# Side-chain fit on a helical face of a MerR-family regulator

Covering a long, largely nonpolar helical surface poses a problem of shape as well as chemistry: a binder must exclude water along its length while accommodating the charged residues at its margins. The target here is a MerR-family transcriptional regulator from Candidatus Dependentiae, and the binder is a 63-residue miniprotein that engages it through two helices. All structures and binding effects described are computed, and none is measured.

Target sequence: MKRKKGYFSISAVAKMFSVHQQTIRLYEKEGLINPKRSSGNTRLFSEEDVDRLEEVIYLTHKLGINLAGVEMILKLQKQIKKMQTDMNALFKKLQKELSDESEMHKQIIKEAANKISEVKKRKKVALSPENVLKNLE

Starting binder: MSEEREESRREILREIIEYFERFERAIVLLEELLGDEESDDYREALAQLESMRDYYSRKLEEL

Predicted starting complex, target first:
């Protein structure tokens, strides 16, 4: 399969997630997604943009969270990932004295950060043809 | 071991303890925003982080 440079149009992503294009434009206006623009001012959605859009749709439609709450959740998840990285750097500074224990703690922190940064019921849906056909039913 | 090295280790431990506290606060806020379906995973993570923070607090006291 060809990811033609890995960009999707707004109509493709709207169809992919069964939402109106206006919904996607609202999420962009509220700062929840930030697709690039072509020279012709057409929105270009990367795979990362699609993953983020999928999470926003899950939080809004499945969990019923308003857009301000979604923004806060995404910010907290980003902060948690940064805190994990910062803590790993601090553990390296202590590595000489606490090496075995700090390695175990780095692993536990990594697992916690991954769990918390993941919406548990979100699956990476459905850029597969089978999931698309299933969703059309 | 020099007093400068011991103070540097104490400062690093203080920073680690502070990051655990911030991590725990972020988890509490996420739990409040997401609702109770994720609650057991967040409680487990909080308990693990609190235990690790206590470990580094004891190490700081030993210096």
């Amino acid at each position: 399969m060809k990811r033609k440079k890995g960009y999707f149009s707004i109509s493709a992503v709207a169809k992919m997630f069964s939402v109106h294009q206006q919904t996607i434009r609202l999420y962009e206006k509220e700062g929840l997604i930030n697709p690039k623009r072509s020279s012709g001012n057409t929105r270009l959605f990367s795979e990362e943009d699609v993953d983020r859009l999928e999470e926003v749709i899950y939080l809004t439609h499945k969990l019923g969270i308003n857009l301000a709450g979604v923004e806060m959740i995404l910010k907290l998840q980003k902060q948690i990932k940064k805190m994990q990285t910062d803590m790993n750097a601090l553990f390296k500074k202590l590595q000489k004295e606490l090496s075995d224990e700090s390695e175990m703690h780095k692993q536990i922190i990594k697992e916690a950060a991954n769990k918390i940064s993941e919406v548990k019921k979100r699956k990476k849906v459905a850029l597969s043809p089978e999931n698309v056909l299933k969703n059309l039913e | 071991m020099s007093e400068e090295r011991e103070e540097s280790r104490r400062e690093i431990l203080r920073e680690i303890i502070e990051y655990f506290e911030r991590f725990e606060r972020a988890i509490v806020l996420l739990e409040e925003l997401l609702g109770d379906e994720e609650s057991d995973d967040y409680r487990e993570a909080l308990a693990q982080l609190e235990s690790m923070r206590d470990y580094y607090s004891r190490k700081l006291e030993e210096l």

Each design introduces substitutions into the template, the best binder so far, and replaces it only if it fares better.

## Helix 2 and the aromatic centre of helix 1

E38P/Q48R/M52K lowers predicted binding, and no reliable pose emerges. In the template, Met52 lies against the target's His105, Ile108 and Ile109. A charge there may be costly, although the accompanying substitutions cannot be excluded.

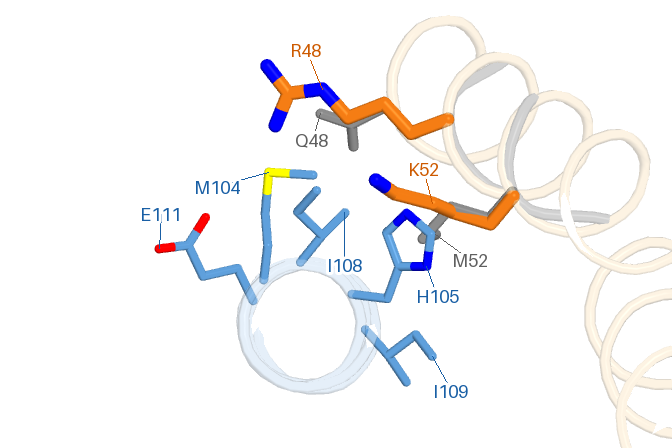
M52K and Q48R overlaid on the earlier pose near the target's His105, Ile108 and Ile109, with old side chains gray, new ones orange and target residues blue. These views use one predicted model apiece and draw its polar contacts as dashes; a bond that most other predictions lack is treated as absent in the text.

Introduced into the binder, L13F/F23Y is a predicted setback. Phe13 adds the target's Leu98 to its Leu94 contact, but Tyr23 retains only Ile80, giving up Met87, Ile109 and Ala113. Its hydroxyl may be poorly suited to these nonpolar surroundings.

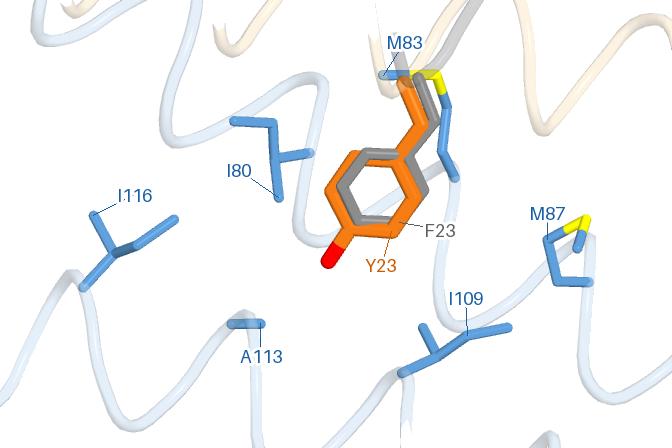
F23Y beside the target's Ile80, Met87, Ile109 and Ala113.

With R9V/F23W/Q48R, the binder is predicted to bind more tightly, and this design becomes the template. Trp23 trades the target's Met87 for Met83 and Gln84 while keeping Ile80, Ile109 and Ala113. Val9 exchanges a salt bridge with target Glu97 for packing against Leu94, and Arg48 stays on Ile108. Broader nonpolar coverage is a plausible cause, but no single substitution can be credited.

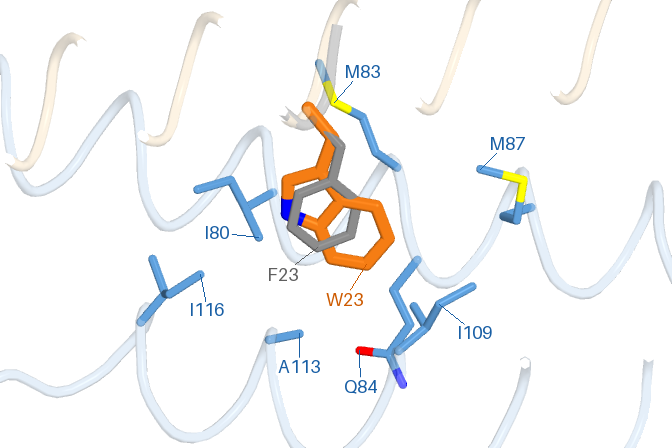
F23W among the target's Ile80, Met83, Gln84 and Ile109.

The computed effect of Y19F/F20L is to reduce binding sharply. Phe19 lacks the hydroxyl that bonded to the target's Asp86 and also leaves Met83, while the smaller Leu20 keeps Met87 but loses Ile109. These losses need not fully explain so large a decline.

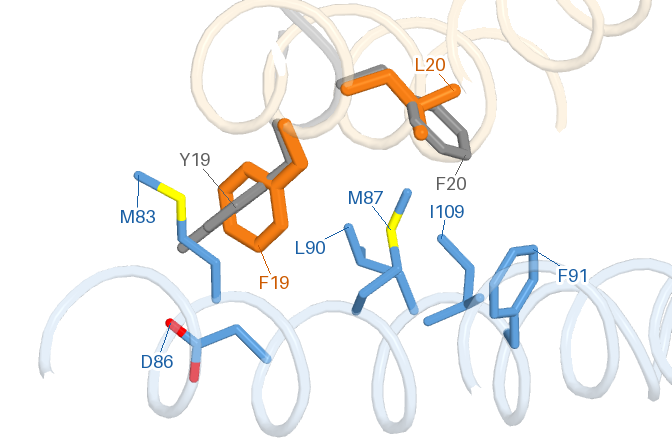
Y19F and F20L facing the target's Met83, Asp86, Met87 and Ile109.

## The flanks of the interface

L29H/Y42W/E44D is predicted to be affinity-reducing, and the pose shifts. Tyr42 had packed against the target's Ile116 and hydrogen-bonded to its backbone, whereas Trp42 meets Leu127 instead. His29 brings a polar ring to target Met72 and Leu76, and Asp44 makes no lasting contact.

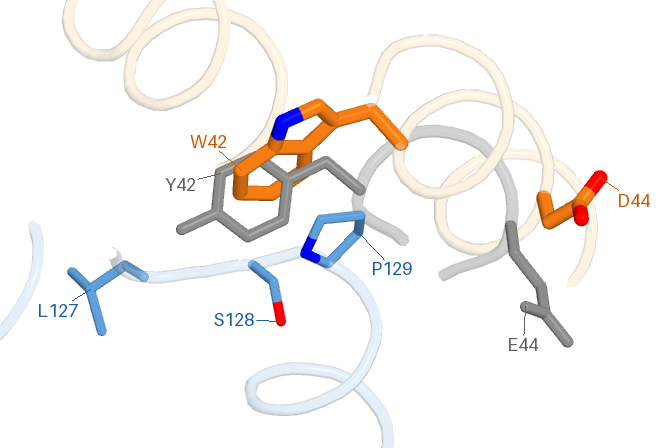
Y42W and E44D near the target's Leu127, with the old binder overlaid on the new pose.

Relative to the template, R5I/L34F greatly weakens the modelled association, leaving no dependable pose. Isoleucine cannot reproduce Arg5's salt bridge to the target's Glu97 or its hydrogen bond to the Lys93 backbone. Phenylalanine may also crowd the site where Leu34 met target Ile73.

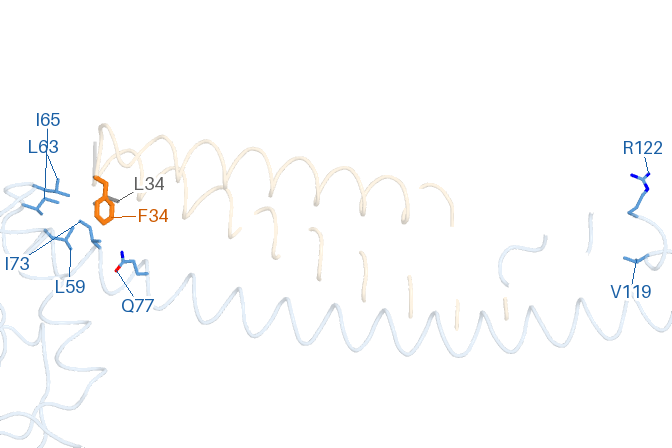
L34F near the target's Ile65, Ile73 and Gln77.

A26T/Y55F raises predicted binding and is carried forward. Thr26 reaches the target's Leu76 as well as Ile80, and Phe55 adds Leu98 to its contacts with Glu101 and His105. Both modest changes extend packing onto a leucine, which may account for their joint benefit.

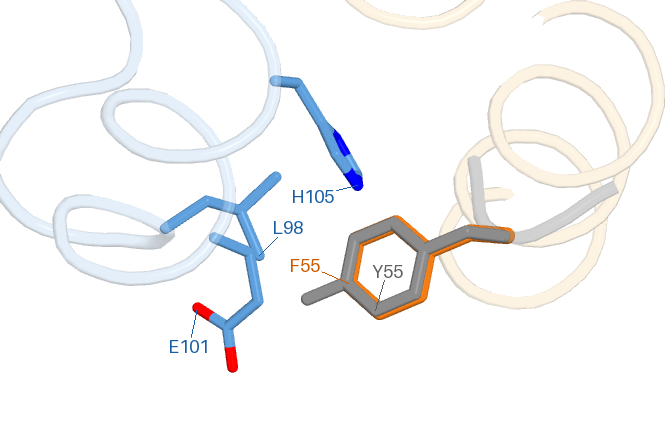
Y55F beside the target's Leu98, Glu101 and His105.

In this binder, S8R/E32A/M52K sets predicted binding back. Arg8 gains a salt bridge to the target's Glu97 and Ala32 grazes Leu127, but the pose moves and Lys52 abandons His105, Ile108 and Ile109 for Gln84. Lysine at 52 again accompanies a loss, suggesting that this patch disfavors charge.

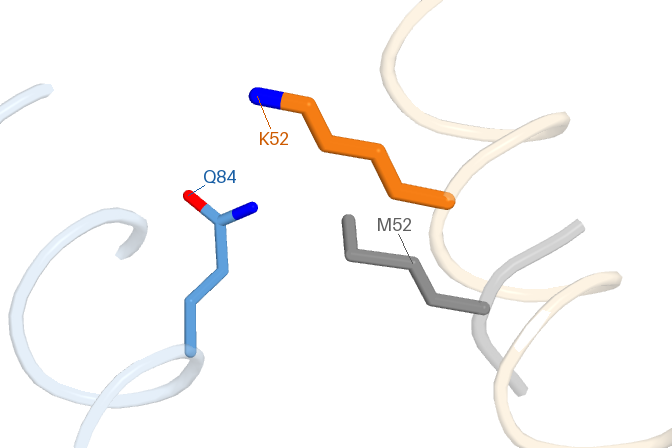
M52K near the target's Gln84, with the old binder overlaid on the new pose.

## The nonpolar face of helix 1

With I16Y/T26W, the binder is expected to bind far less tightly, and its placement becomes uncertain. Ile16 had nestled among the target's Met87, Leu90, Phe91 and Leu94, and Thr26 against Leu76 and Ile80. One or both sites probably lack room for a large ring.

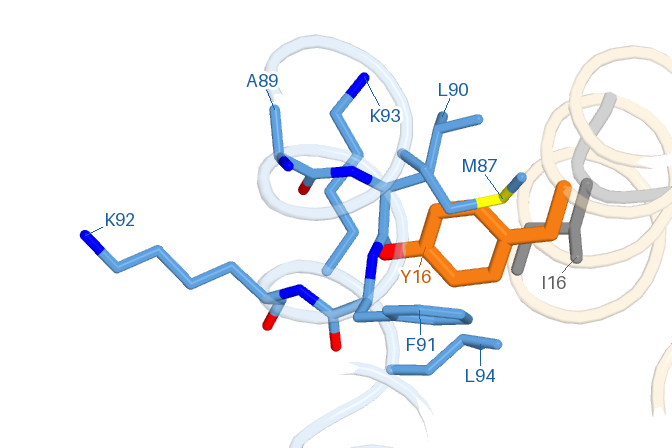
I16Y overlaid on the earlier pose among the target's Met87, Leu90, Phe91 and Leu94.

What T26M/L33Y does is reduce predicted binding steeply. Met26 additionally reaches the target's Gln79 and Met83, and Tyr33 reaches Gly69, yet the binder's Ile16 loses target Leu94 and its Leu29 loses Leu76. The added bulk may disturb packing elsewhere along the helix.

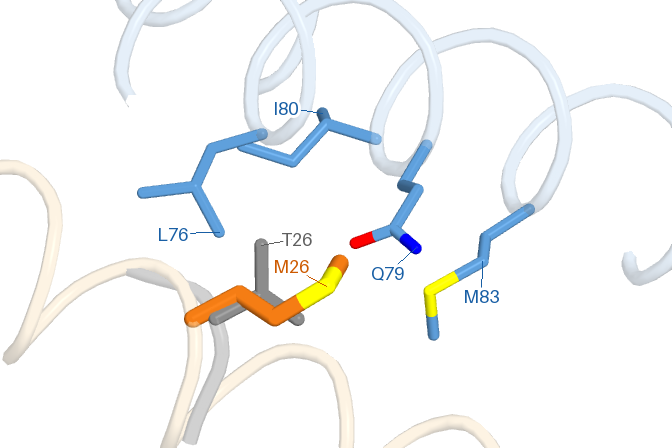
T26M against the target's Leu76, Gln79, Ile80 and Met83.

L29V/D41P is affinity-neutral in the model, and the template is retained. Valine preserves the contact with the target's Leu76, while proline, like the aspartate it replaces, only brushes Lys115.

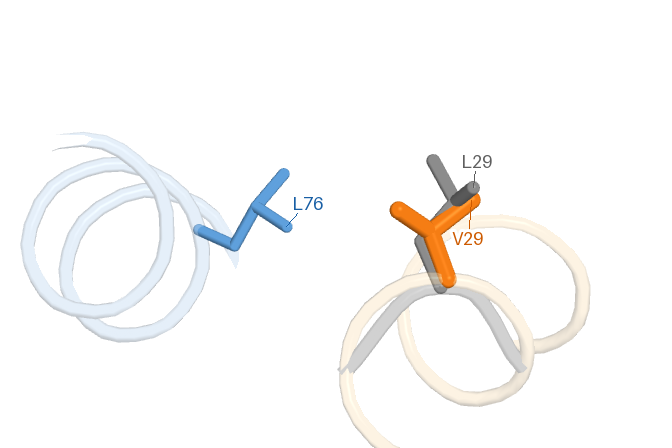
L29V beside the target's Leu76.

Compared with the template, I16Q/F20M markedly weakens the predicted association. Gln16 hydrogen-bonds to the backbone of the target's Met87 but loses Leu94, and Met20 keeps Phe91 while leaving Met87 and Ile109. The new bond probably does not repay the cost of burying an amide in place of hydrocarbon.

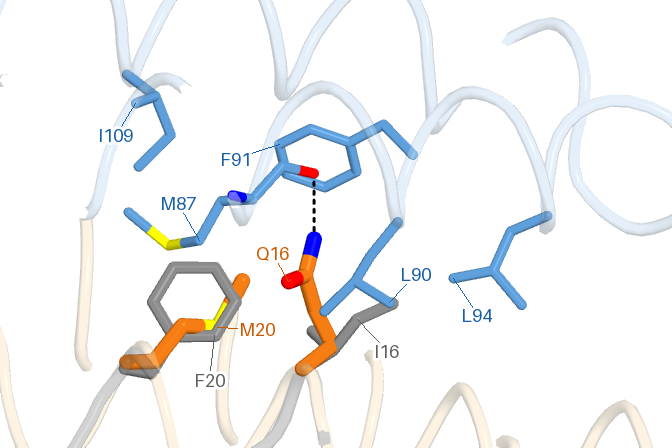
I16Q and F20M among the target's Met87, Leu90, Phe91 and Leu94.

## Helix 2 and the charged margins

R48F/Y56E sends predicted binding far down, with no trustworthy pose. Arg48 had rested on the target's Ile108, while Tyr56 covered Phe91 and Leu98 and hydrogen-bonded to His105. A carboxylate seems a poor replacement for that ring, though its effect is not isolated.

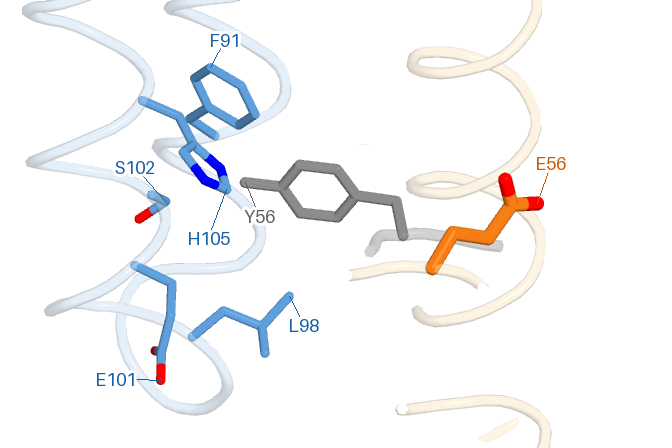
Y56E overlaid on the earlier pose near the target's Phe91, Leu98 and His105.

Once introduced, S39A/D41K is a predicted improvement and supplies the new template. Position 39 makes no persistent contact before or after. Whereas Asp41 only skimmed the target's Lys115, Lys41 lies along Lys115, Ile116 and Val119 and hydrogen-bonds to the Ile116 backbone, and the binder's Glu38 gains target Tyr58. Lysine's reach is the likelier explanation, although alanine may also stabilize the helix.

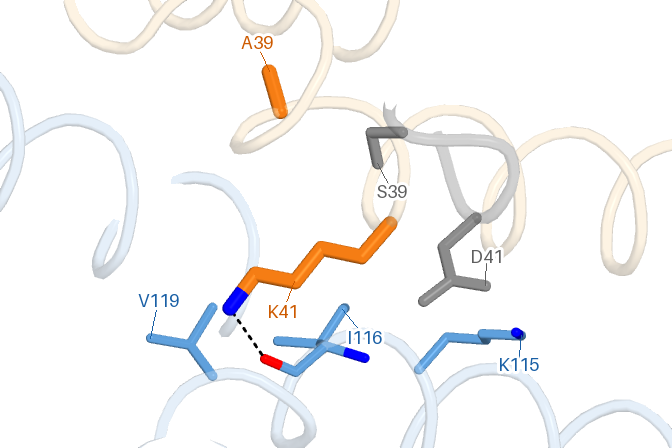
D41K and S39A, with the target's Lys115, Ile116 and Val119.

With R5K/E38P, the modelled binder holds the target much less tightly and shifts its pose. Lys5 keeps the salt bridge to the target's Glu97 but loses the backbone hydrogen bond. Pro38 forfeits all that glutamate provided: a hydrogen bond to target Tyr58, packing on Tyr58 and Leu63, and a salt bridge to Arg122.

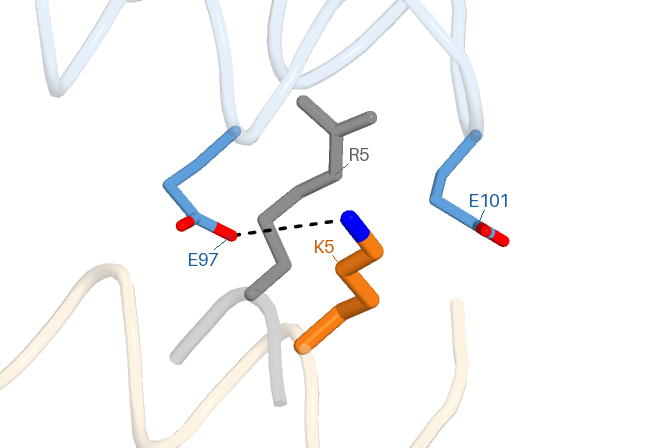
R5K near the target's Glu97 and Glu101, with the old binder overlaid on the new pose.

## Packing across the helical faces

The predicted effect of T26I/I27F/L33F is a severe reduction in binding. Phe27 gains the target's Ala112 and Ile116, but Ile26 loses Met83 and Phe33 loses Met72. As the pose shifts, the binder's Trp23 parts from target Met87 and Ile116, suggesting that the larger side chains displace existing packing.

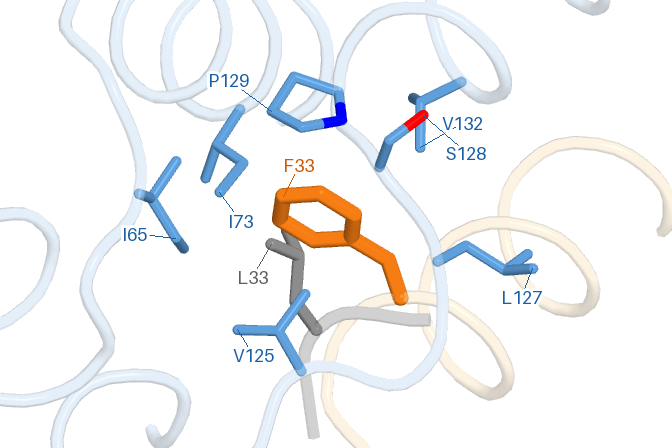
L33F near the target's Ile65 and Ile73, with the old binder overlaid on the new pose.

E15Q/I27N is computed to be strongly affinity-reducing. Gln15 still lies on the target's Leu90, and Asn27 remains marginal at Ile80, so the local contacts do not explain the result. Elsewhere, the binder's Trp23 loses target Ile116, and Lys41 and Tyr42 lose hydrogen bonds to Ile116 and Gln77, respectively.

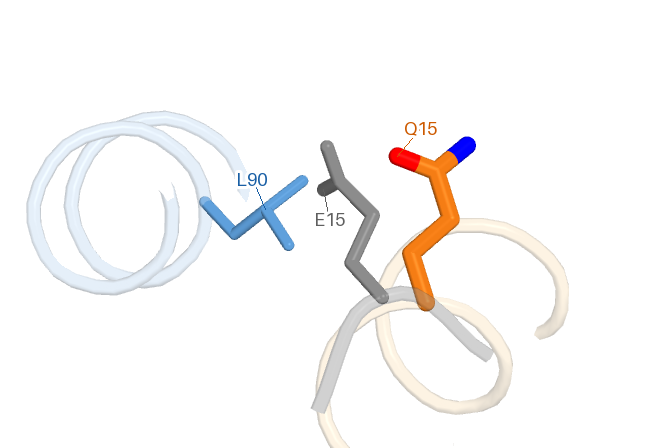
E15Q beside the target's Leu90, with the old binder overlaid on the new pose.

Relative to the template, Y19L/F20L leaves the predicted association essentially unchanged and is not adopted. Leu19 keeps the target's Met83, Asp86 and Met87, losing Leu90 and the Asp86 hydrogen bond, while Leu20 loses Phe91. Neither that bond nor a ring at 20 is therefore indispensable here. The contrast with Y19F/F20L could reflect the retained Met83 contact or the different template.

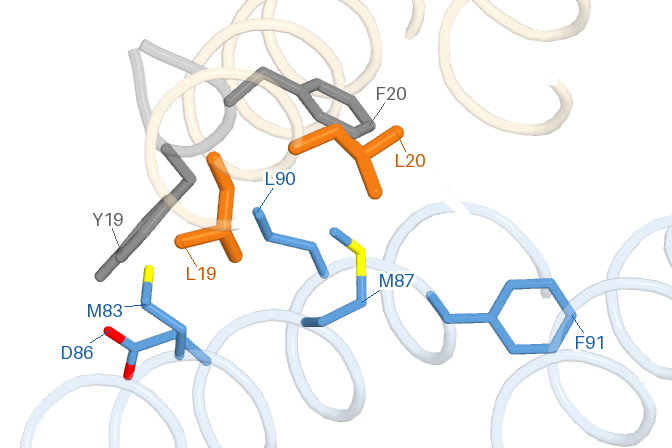
Y19L and F20L facing the target's Met83, Asp86, Met87 and Phe91.

L29Y/M52Y brings predicted binding down substantially. Tyr29 still meets the target's Leu76, but the pose shifts and Tyr52 keeps only Ile108, losing Phe91, His105 and Ile109. A rigid ring may fit this site less well than flexible methionine.

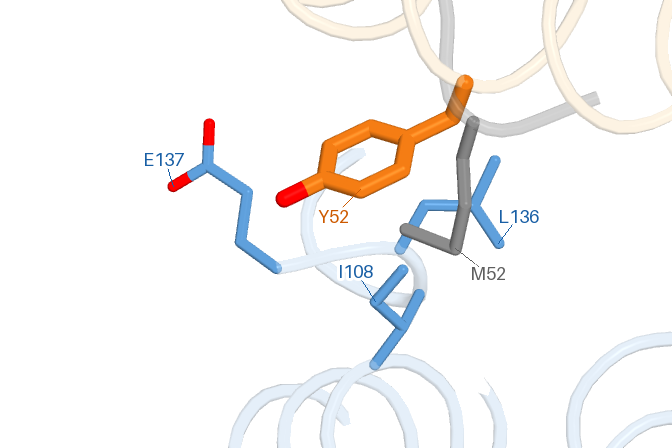
M52Y near the target's Ile108, with the old binder overlaid on the new pose.

## What the target asks of a binder

The best design carries R9V/F23W/A26T/S39A/D41K/Q48R/Y55F. It is predicted to bind far better than the starting binder, and its interface is modelled with confidence.

Final binder: MSEEREESVREILREIIEYFERWERTIVLLEELLGDEEADKYREALARLESMRDFYSRKLEEL

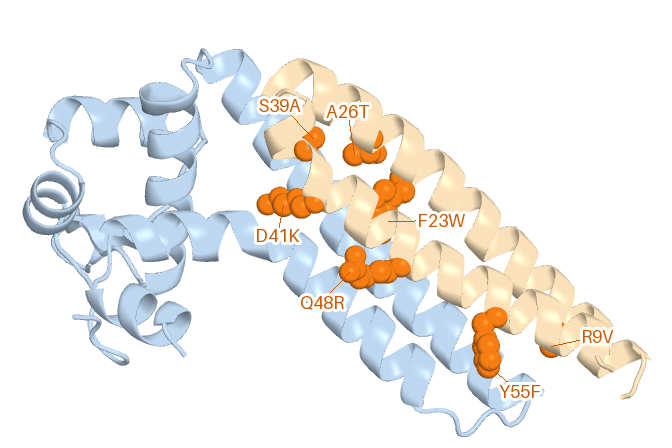
The final complex, with the target pale blue, the binder pale orange and side chains that differ from the start as orange spheres.

Because substitutions were made in groups, individual preferences remain inferences. The predictions favor a closely fitted nonpolar face on binder helix 1: Val9 near the target's Leu94, Ile16 against Leu90 and Phe91, Trp23 across Ile80, Met83 and Met87, a compact Thr26 at Leu76, and leucines at 33 and 34 against Ile73. Positions 19 and 20 accept tyrosine with phenylalanine, or paired leucines, and 29 accepts leucine or valine. On helix 2, they favor flexible Met52 against the target's His105, Ile108 and Ile109, followed by aromatic residues at 55 and 56.

At the margins, they favor long charged side chains: binder Arg5 at target Glu97, Glu38 at Tyr58 and Arg122, Lys41 at the Ile116 backbone, and Arg48 at Glu111. They disfavor charge at binder positions 52 and 56, polar groups at 16 and 27, proline at 38, and added bulk at 16, 26, 33 and 34, where a larger side chain seems to cost more than it gains.